The target was the bacterial growth inhibitor PemK.

Target sequence: MRGDLVTIAMQGDFGKPRPALVIQANQFNEHGTVTLLPITSTLVAAPLMRVTVQPNAENGLQKPSQVMVDKTMTVKRSKVGPAFGQIDANTLVEVERCLAVFLGVAK

Starting antibody Fv, each chain numbered sequentially: VH: QVQLVQSGAEVKKPGASVKVSCKAFGYTFTDYTIHWVRQAPGQGLEWVGWIRLKLGLTNYAQKFQGRVTMTRDTSISTAYMELSRLRSDDTAVYYCARALYLESPFDIWGQGTMVTVSS VL: DIQMTQSPSSVSASVGDRVTIACRASESVDDGLNWYQQRPGKAPQLLIYAASNLASGVPSRFSGSGSGTDFTLTINSLQPEDFATYYCQQNYFLRATFGGGTKLEIK

Folding the sequences together gives this model.
Amino acid sequence: MRGDLVTIAMQGDFGKPRPALVIQANQFNEHGTVTLLPITSTLVAAPLMRVTVQPNAENGLQKPSQVMVDKTMTVKRSKVGPAFGQIDANTLVEVERCLAVFLGVAK
Amino acid sequence: QVQLVQSGAEVKKPGASVKVSCKAFGYTFTDYTIHWVRQAPGQGLEWVGWIRLKLGLTNYAQKFQGRVTMTRDTSISTAYMELSRLRSDDTAVYYCARALYLESPFDIWGQGTMVTVSS
Amino acid sequence: DIQMTQSPSSVSASVGDRVTIACRASESVDDGLNWYQQRPGKAPQLLIYAASNLASGVPSRFSGSGSGTDFTLTINSLQPEDFATYYCQQNYFLRATFGGGTKLEIK
């Protein structure tokens, strides 16, 4: 579901599977792939390319993290685990705004 | 007093189901995750799964997938674990434990609930 | 799932001894390793979290070290109340895994 936090294994990565934010519209929930933004706990000052998320009861993140707007990826649905949390609506709107700018959709 | 209080011991026959409760006191229940951990007599600890109490999201160990259901009732600050199609090797003490976030340590444990499965 | 191997399975030691317990993960868990103490007939209690941090109220004779795959719990100057079983546990990936336990017996 759009707004869900899930885990994925990134190809070529060693170690812990990463958390990711589902950004695919719900009308495509039957599609064989899922489009996601990775989430990192390595914080950088990069407006429009990073959106900071603080841990809370809905998202379940261990520490302050950033949605990586510049790292959109698409994976097979079978490689996406069950949702462990959900991002709040205000943060999702910010991610959507940043993504539209990054992709050149907001002209 | 922060504590988790579990329901009493259960004796069940093979094929039955058991539902264990875990009631929270002294803290904001929905801020946390509840994990369930079991311990067969004389054996080590075995993780069963977790439930995110705010949203009700769950994750189960693979060996329990399809037999375990974790739920909660936020109005009474109580989590539940139901295990179906019981076998004799499900005989164990079942603990609930809280964790603030998914990778947080289990800082408070319930007293345990003995479930005995015998024919 | 990540397998956790503890050694030794049991240890006999005297009051005042230094005891070391090892835990090995089948894959890197970074510092996502916790230690629990379980006294006979009691629920487990958190002892150490994130490899090396003492839980509230835990005496300073306990220490944890390690990262990645190899971890150690050390008890300096063993006391009679330290008779218990000790478990390591990873929660680095959403699906927690416990070690097999180490029973500490006082000579």
């Amino acid at each position: 579901m759009r707004g869900d936090l899930v885990t994925i294994a990134m190809q070529g990565d060693f170690g812990k599977p990463r958390p990711a934010l589902v950004i695919q519209a719900n009308q495509f929930n039957e599609h064989g792939t899922v489009t996601l933004l990775p989430i990192t706990s390595t914080l950088v000052a990069a407006p429009l390319m990073r959106v900071t998320v603080q841990p809370n009861a809905e998202n379940g993140l261990q520490k302050p993290s950033q949605v990586m707007v510049d790292k959109t990826m698409t994976v097979k649905r079978s490689k996406v685990g069950p949702a462990f949390g959900q991002i709040d609506a205000n943060t999702l709107v910010e991610v959507e705004r940043c993504l539209a700018v990054f992709l050149g959709v907001a002209k | 007093q922060v504590q988790l209080v579990q329901s009493g011991a259960e004796v069940k026959k093979p094929g039955a189901s058991v539902k264990v409760s875990c009631k929270a006191f002294g803290y904001t229940f929905t801020d946390y995750t509840i994990h369930w951990v079991r311990q067969a007599p004389g054996q080590g600890l075995e993780w069963v799964g977790w439930i995110r109490l705010k949203l009700g999201l769950t994750n189960y160990a693979q060996k329990f997938q399809g037999r375990v259901t974790m739920t909660r009732d936020t109005s009474i600050s109580t989590a539940y674990m139901e295990l179906s199609r019981l076998r004799s090797d499900d005989t164990a003490v079942y603990y609930c434990a809280r964790a603030l976030y998914l990778e947080s340590p289990f800082d408070i444990w319930g007293q345990g609930t003995m479930v005995t499965v015998s024919s | 799932d990540i397998q956790m191997t503890q050694s030794p399975s049991s240890v006999s030691a005297s009051v005042g001894d230094r005891v070391t317990i090892a835990c090995r993960a089948s894959e890197s868990v970074d510092d996502g390793l916790n230690w629990y103490q379980q006294r006979p007939g009691k629920a487990p209690q958190l002892l150490i979290y994130a490899a090396s941090n003492l839980a509230s109220g835990v005496p300073s004779r306990f220490s944890g070290s390690g990262s990645g795959t190899d971890f150690t719990l050390t008890i300096n100057s063993l006391q009679p109340e330290d008779f218990a079983t000790y478990y390591c546990q990873q929660n680095y990936f959403l699906r927690a895994t416990f070690g097999g336990g180490t029973k500490l017996e006082i000579k």

Every structure and every gain, loss or tie described here was computed, not measured.

## Trial 1: light-chain F93I

Light-chain F93I, in CDR-L3, reduced predicted binding. The phenylalanine had rested against target P17, and isoleucine still reached it, although heavy-chain L55 lost touch with target G85. Aromatic rings often stack well on proline, so a smaller, branched side chain may have made a poorer version of the same contact.

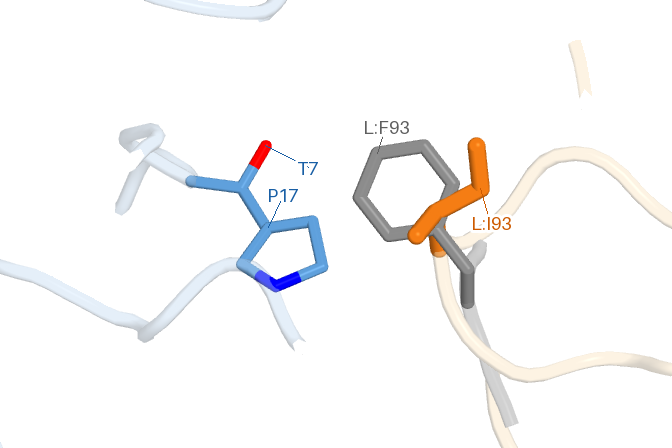
Light-chain F93I is shown with the old side chain in gray, the new one in orange, and target T7 and P17 in blue. The close-ups each come from a single predicted structure, whose polar contacts are dashed; the description keeps to bonds found in a majority of the models.

## Trial 2: heavy-chain L55P

The modelled interface deteriorated sharply with heavy-chain L55P. This CDR-H2 leucine had lain against target E58 and G85, and the variant could not be placed reliably on PemK. Proline restricts the backbone and removes its amide hydrogen, so it may have distorted the loop as well as giving up leucine's reach.

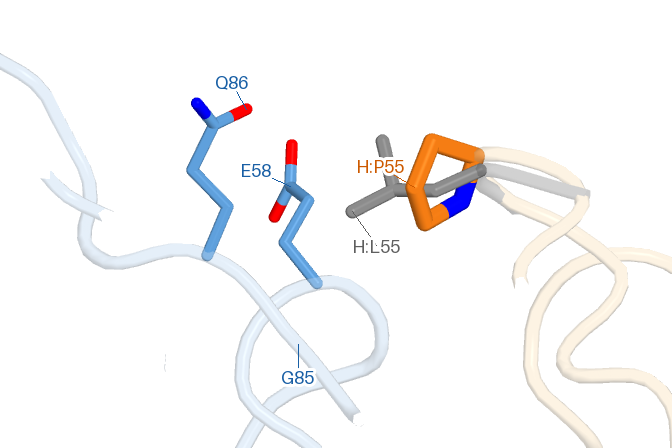
Heavy-chain L55P is overlaid on the earlier design's pose, beside target E58, G85 and Q86.

## Trial 3: heavy-chain D31F + R52L

Predicted affinity was far lower for heavy-chain D31F + R52L, and no dependable binding mode emerged. D31 in CDR-H1 had only grazed target A57, whereas R52 in CDR-H2 had hydrogen-bonded to the backbone of target A57 and F84. A leucine side chain cannot make those bonds, so R52L was the likelier cause, but neither mutation was tested alone.

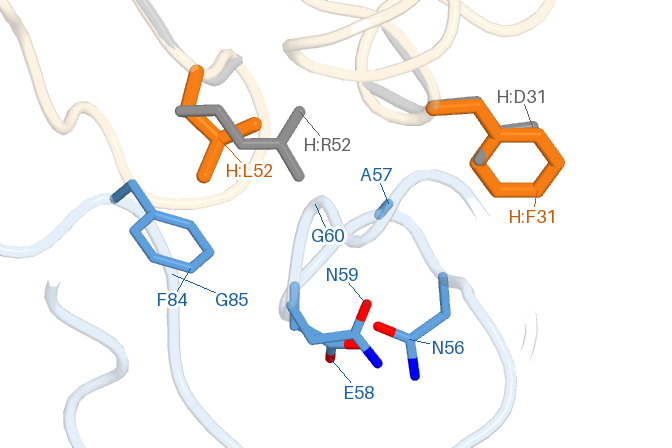
Heavy-chain D31F + R52L is superimposed on the earlier pose, near target residues including A57, E58 and F84.

## Trial 4: light-chain L94D

Light-chain L94D weakened the modelled interaction. The CDR-L3 leucine had touched target T7 and F84; aspartate stayed against T7 and hydrogen-bonded to it, but left F84. On the heavy chain, N59 picked up target P82, while L55 lost target G85 and Y101 lost target N56 and G60. The new bond apparently did not repay the lost packing or the cost of a charge near a hydrophobic patch.

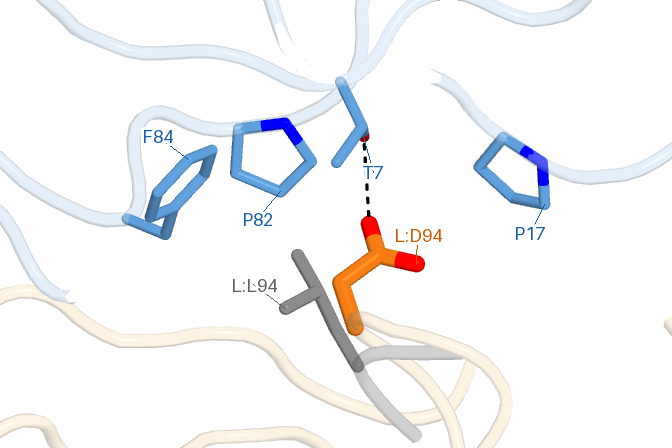
Light-chain L94D is drawn with target T7, P17, P82 and F84.

## Trial 5: heavy-chain L55Y + L57P

The heavy-chain L55Y + L57P variant was expected to be a much weaker binder. Together these CDR-H2 leucines had covered target E58 and the stretch from A83 to G85, and without them the antibody's placement became uncertain. Proline could have bent the loop, or tyrosine could have crowded it; the pair did not separate these possibilities.

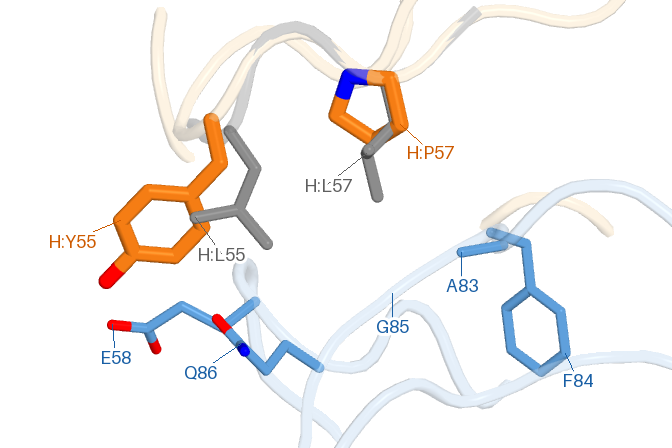
Heavy-chain L55Y + L57P is laid onto the earlier pose, with target E58 and A83 through Q86.

## Trial 6: heavy-chain W50D

Predicted binding fell steeply with heavy-chain W50D. The CDR-H2 tryptophan had leaned on target F84, and the variant gave no trustworthy complex to inspect. A short, charged aspartate was probably a poor substitute for a broad ring beside that phenylalanine. The starting sequence remained the working design.

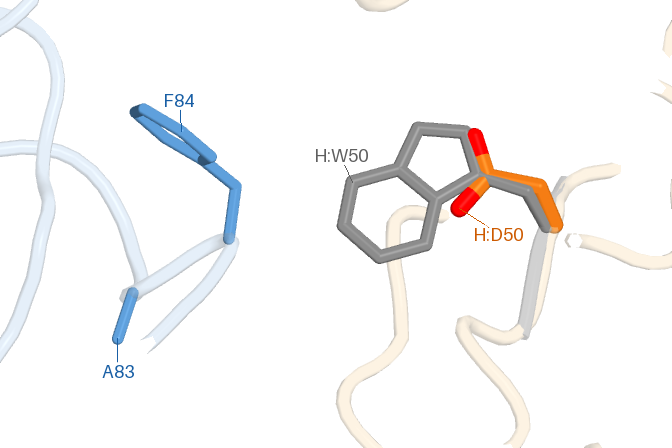
Heavy-chain W50D is placed on the earlier pose, next to target A83 and F84.

## Trial 7: heavy-chain Y101R

Heavy-chain Y101R improved predicted binding and entered the working design. The CDR-H3 tyrosine had lain along target P55, N56, G60, L61 and Q62, and arginine kept all but P55. Those contacts alone did not explain the gain. A flexible side chain tipped with hydrogen-bond donors may have suited this loop's backbone, as later models suggested.

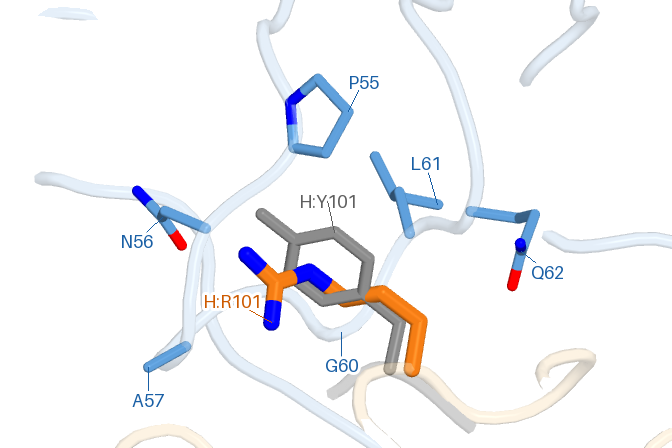
Heavy-chain Y101R appears beside target P55, N56, A57, G60, L61 and Q62.

## Trial 8: light-chain F93I revisited

With heavy-chain R101 in place, light-chain F93I again lowered predicted affinity. Phenylalanine now reached target K16 as well as P17, while isoleucine reached only P17. Heavy-chain R101 gained a hydrogen bond to the backbone of target L61, but this evidently did not compensate. Losses in both backgrounds pointed to a preference for a ring at light-chain position 93.

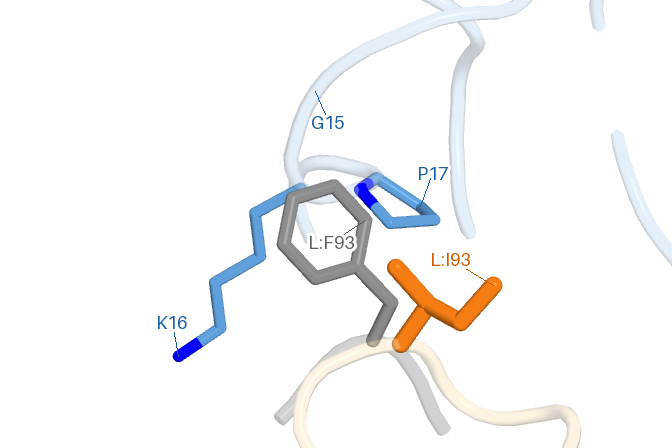
Light-chain F93I is shown near target G15, K16 and P17.

## Trial 9: light-chain Y92D

The modelled interaction got stronger with light-chain Y92D, which was kept. The CDR-L3 tyrosine had contacted target K16, and aspartate touched both K16 and P17. A negative charge near the lysine plausibly helped, although no salt bridge from D92 appeared.

Nearby shifts may also have contributed. Light-chain F93 moved from target P17 to F84, heavy-chain N59 met target P82, and heavy-chain R101 bonded to the backbone of target L61. Heavy-chain E103 lost its contact with target Q62.

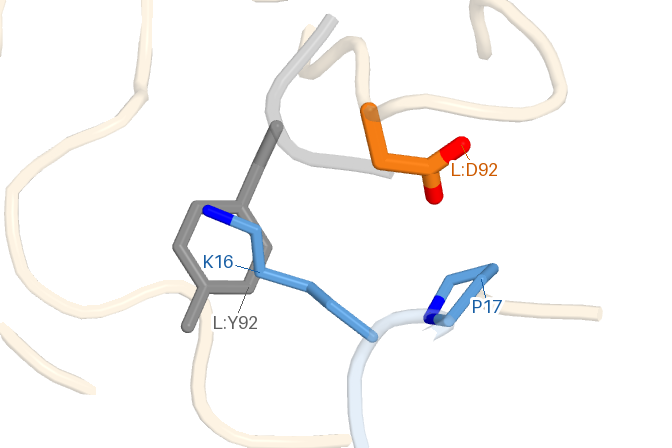
Light-chain Y92D is pictured with target K16 and P17.

## Trial 10: heavy-chain R101L

Heavy-chain R101L greatly reduced predicted binding. By now arginine was hydrogen-bonding to the backbone of target N56 and L61. Leucine still lay against target G60, L61 and Q62, but made neither bond and no longer reached N56. Since arginine had also beaten tyrosine, its long reach and polar tip seemed to matter more than hydrophobic coverage.

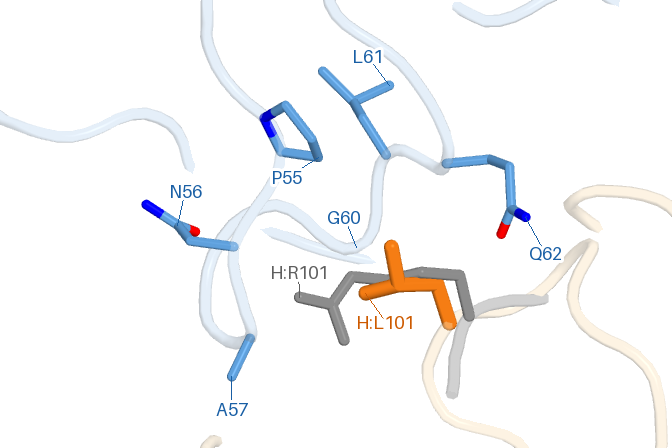
Heavy-chain R101L is drawn alongside target P55, N56, A57, G60, L61 and Q62.

## Trial 11: heavy-chain L102V

Predicted binding was essentially unchanged by heavy-chain L102V, and the working design kept leucine. That CDR-H3 side chain had touched target F84, whereas the shorter valine found no lasting partner. Heavy-chain E103 traded its salt bridge to target K16 for contact with Q62, and heavy-chain S104 lost its backbone hydrogen bond to target Q62. The contacts did not explain why these losses cost so little.

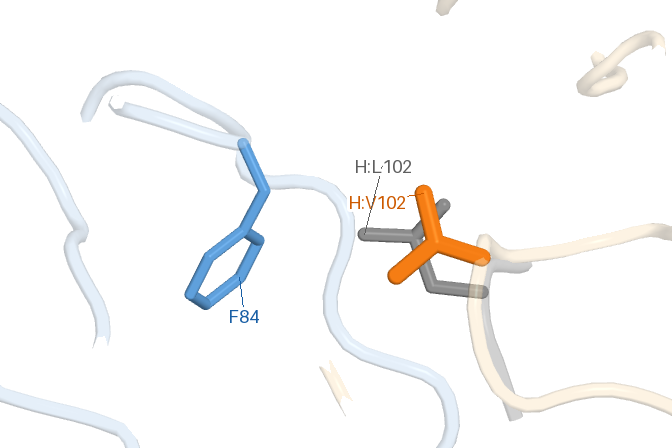
Heavy-chain L102V is shown with target F84.

## Trial 12: heavy-chain W50L

With heavy-chain W50L, the modelled interface deteriorated. Leucine failed to maintain tryptophan's contact with target F84. Heavy-chain L57, heavy-chain N59 and light-chain L94 also parted from target A83, P82 and P17, respectively. Taken with W50D, this suggested that being hydrophobic was not enough: the large ring probably both reached F84 and supported its neighbours.

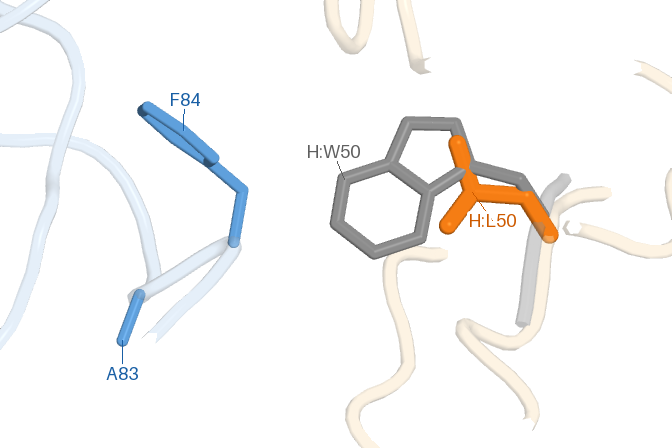
Heavy-chain W50L appears with target A83 and F84.

## Trial 13: light-chain V29W + F93Y

Light-chain V29W + F93Y raised predicted affinity, and both mutations joined the working design. In CDR-L1, valine had only brushed target K16, while tryptophan spread across G15, K16 and P17. Tyrosine retained phenylalanine's contacts with target T7, P19 and F84, gave up L61, and added a hydrogen bond to the backbone of Q62.

Elsewhere, heavy-chain R52 settled against target F84, heavy-chain E103 gained contact and a backbone hydrogen bond with target Q62, and light-chain L94 left target P82. Wider loop coverage and a ring able to hydrogen-bond were both plausible benefits, but neither mutation could be credited alone.

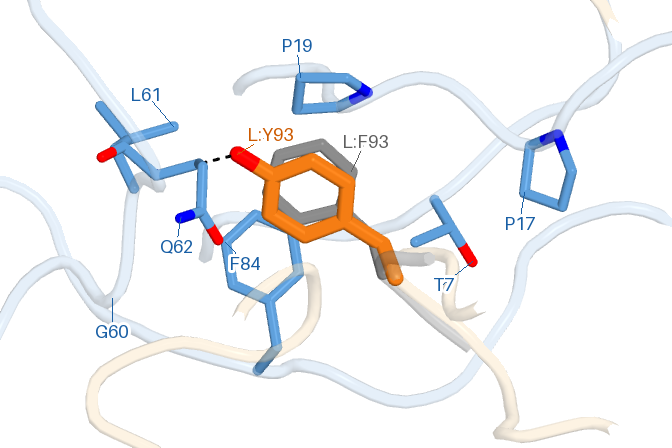
Light-chain F93Y is shown among target residues including T7, P19, Q62 and F84.

## Trial 14: heavy-chain N59L

The modelled interaction became much weaker with heavy-chain N59L. Both asparagine and leucine touched target P82 from this CDR-H2 position, though heavy-chain R52 stopped resting against target F84. That small difference hardly accounted for so large a drop. The polar amide may have helped organize the loop.

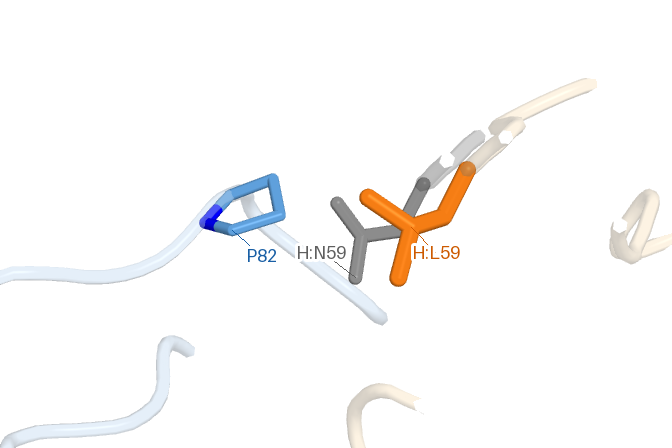
Heavy-chain N59L is drawn beside target P82.

## Trial 15: light-chain W29Y

Light-chain W29Y left predicted affinity about level, so tryptophan stayed. Tyrosine kept the contact with target K16 but not those with G15 and P17, suggesting that the extra coverage was dispensable. As both side chains are aromatic, this did not establish whether replacing the original valine had helped.

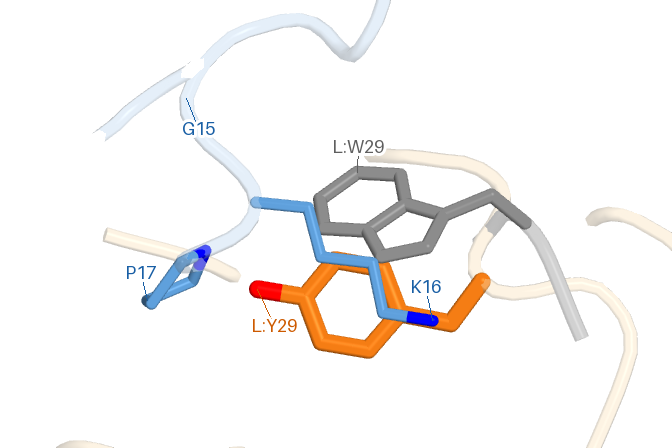
Light-chain W29Y is pictured near target G15, K16 and P17.

## The resulting design

The best design carried heavy-chain Y101R and light-chain V29W + Y92D + F93Y. It was expected to be a much stronger binder than the starting antibody, and its interface was modelled with confidence.

Final sequence: VH: QVQLVQSGAEVKKPGASVKVSCKAFGYTFTDYTIHWVRQAPGQGLEWVGWIRLKLGLTNYAQKFQGRVTMTRDTSISTAYMELSRLRSDDTAVYYCARALRLESPFDIWGQGTMVTVSS VL: DIQMTQSPSSVSASVGDRVTIACRASESWDDGLNWYQQRPGKAPQLLIYAASNLASGVPSRFSGSGSGTDFTLTINSLQPEDFATYYCQQNDYLRATFGGGTKLEIK

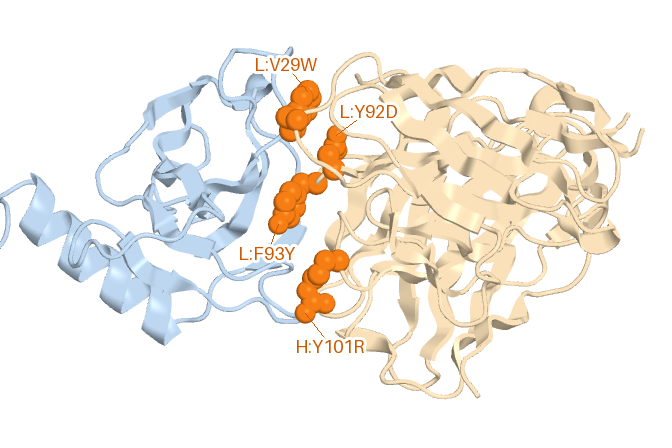
The whole final complex shows the target in pale blue, the binder in pale orange, and side chains that differ from the start as orange spheres.

## What the predictions favored

Around target F84, the predictions favored large, mostly nonpolar partners, notably tryptophan at heavy-chain 50 and an aromatic ring at light-chain 93, with leucines nearby at heavy-chain 55 and 57 and light-chain 94. The target loop from N56 to Q62 suited hydrogen-bonding side chains, most clearly arginine at heavy-chain 101. Heavy-chain R52 linked that loop to target F84, though it was never changed alone, and asparagine was strongly preferred to leucine at heavy-chain 59.

Near target K16, the favored design was acidic: heavy-chain E103 and light-chain D30 formed salt bridges to it, while light-chain D92 sat against neighbouring target P17. Heavy-chain 102 tolerated valine, and light-chain 29 accepted either tryptophan or tyrosine. The predictions argued against proline in CDR-H2, aspartate beside target F84, shrinking the key rings to aliphatic side chains, and substituting leucine for the interface's arginines or asparagine.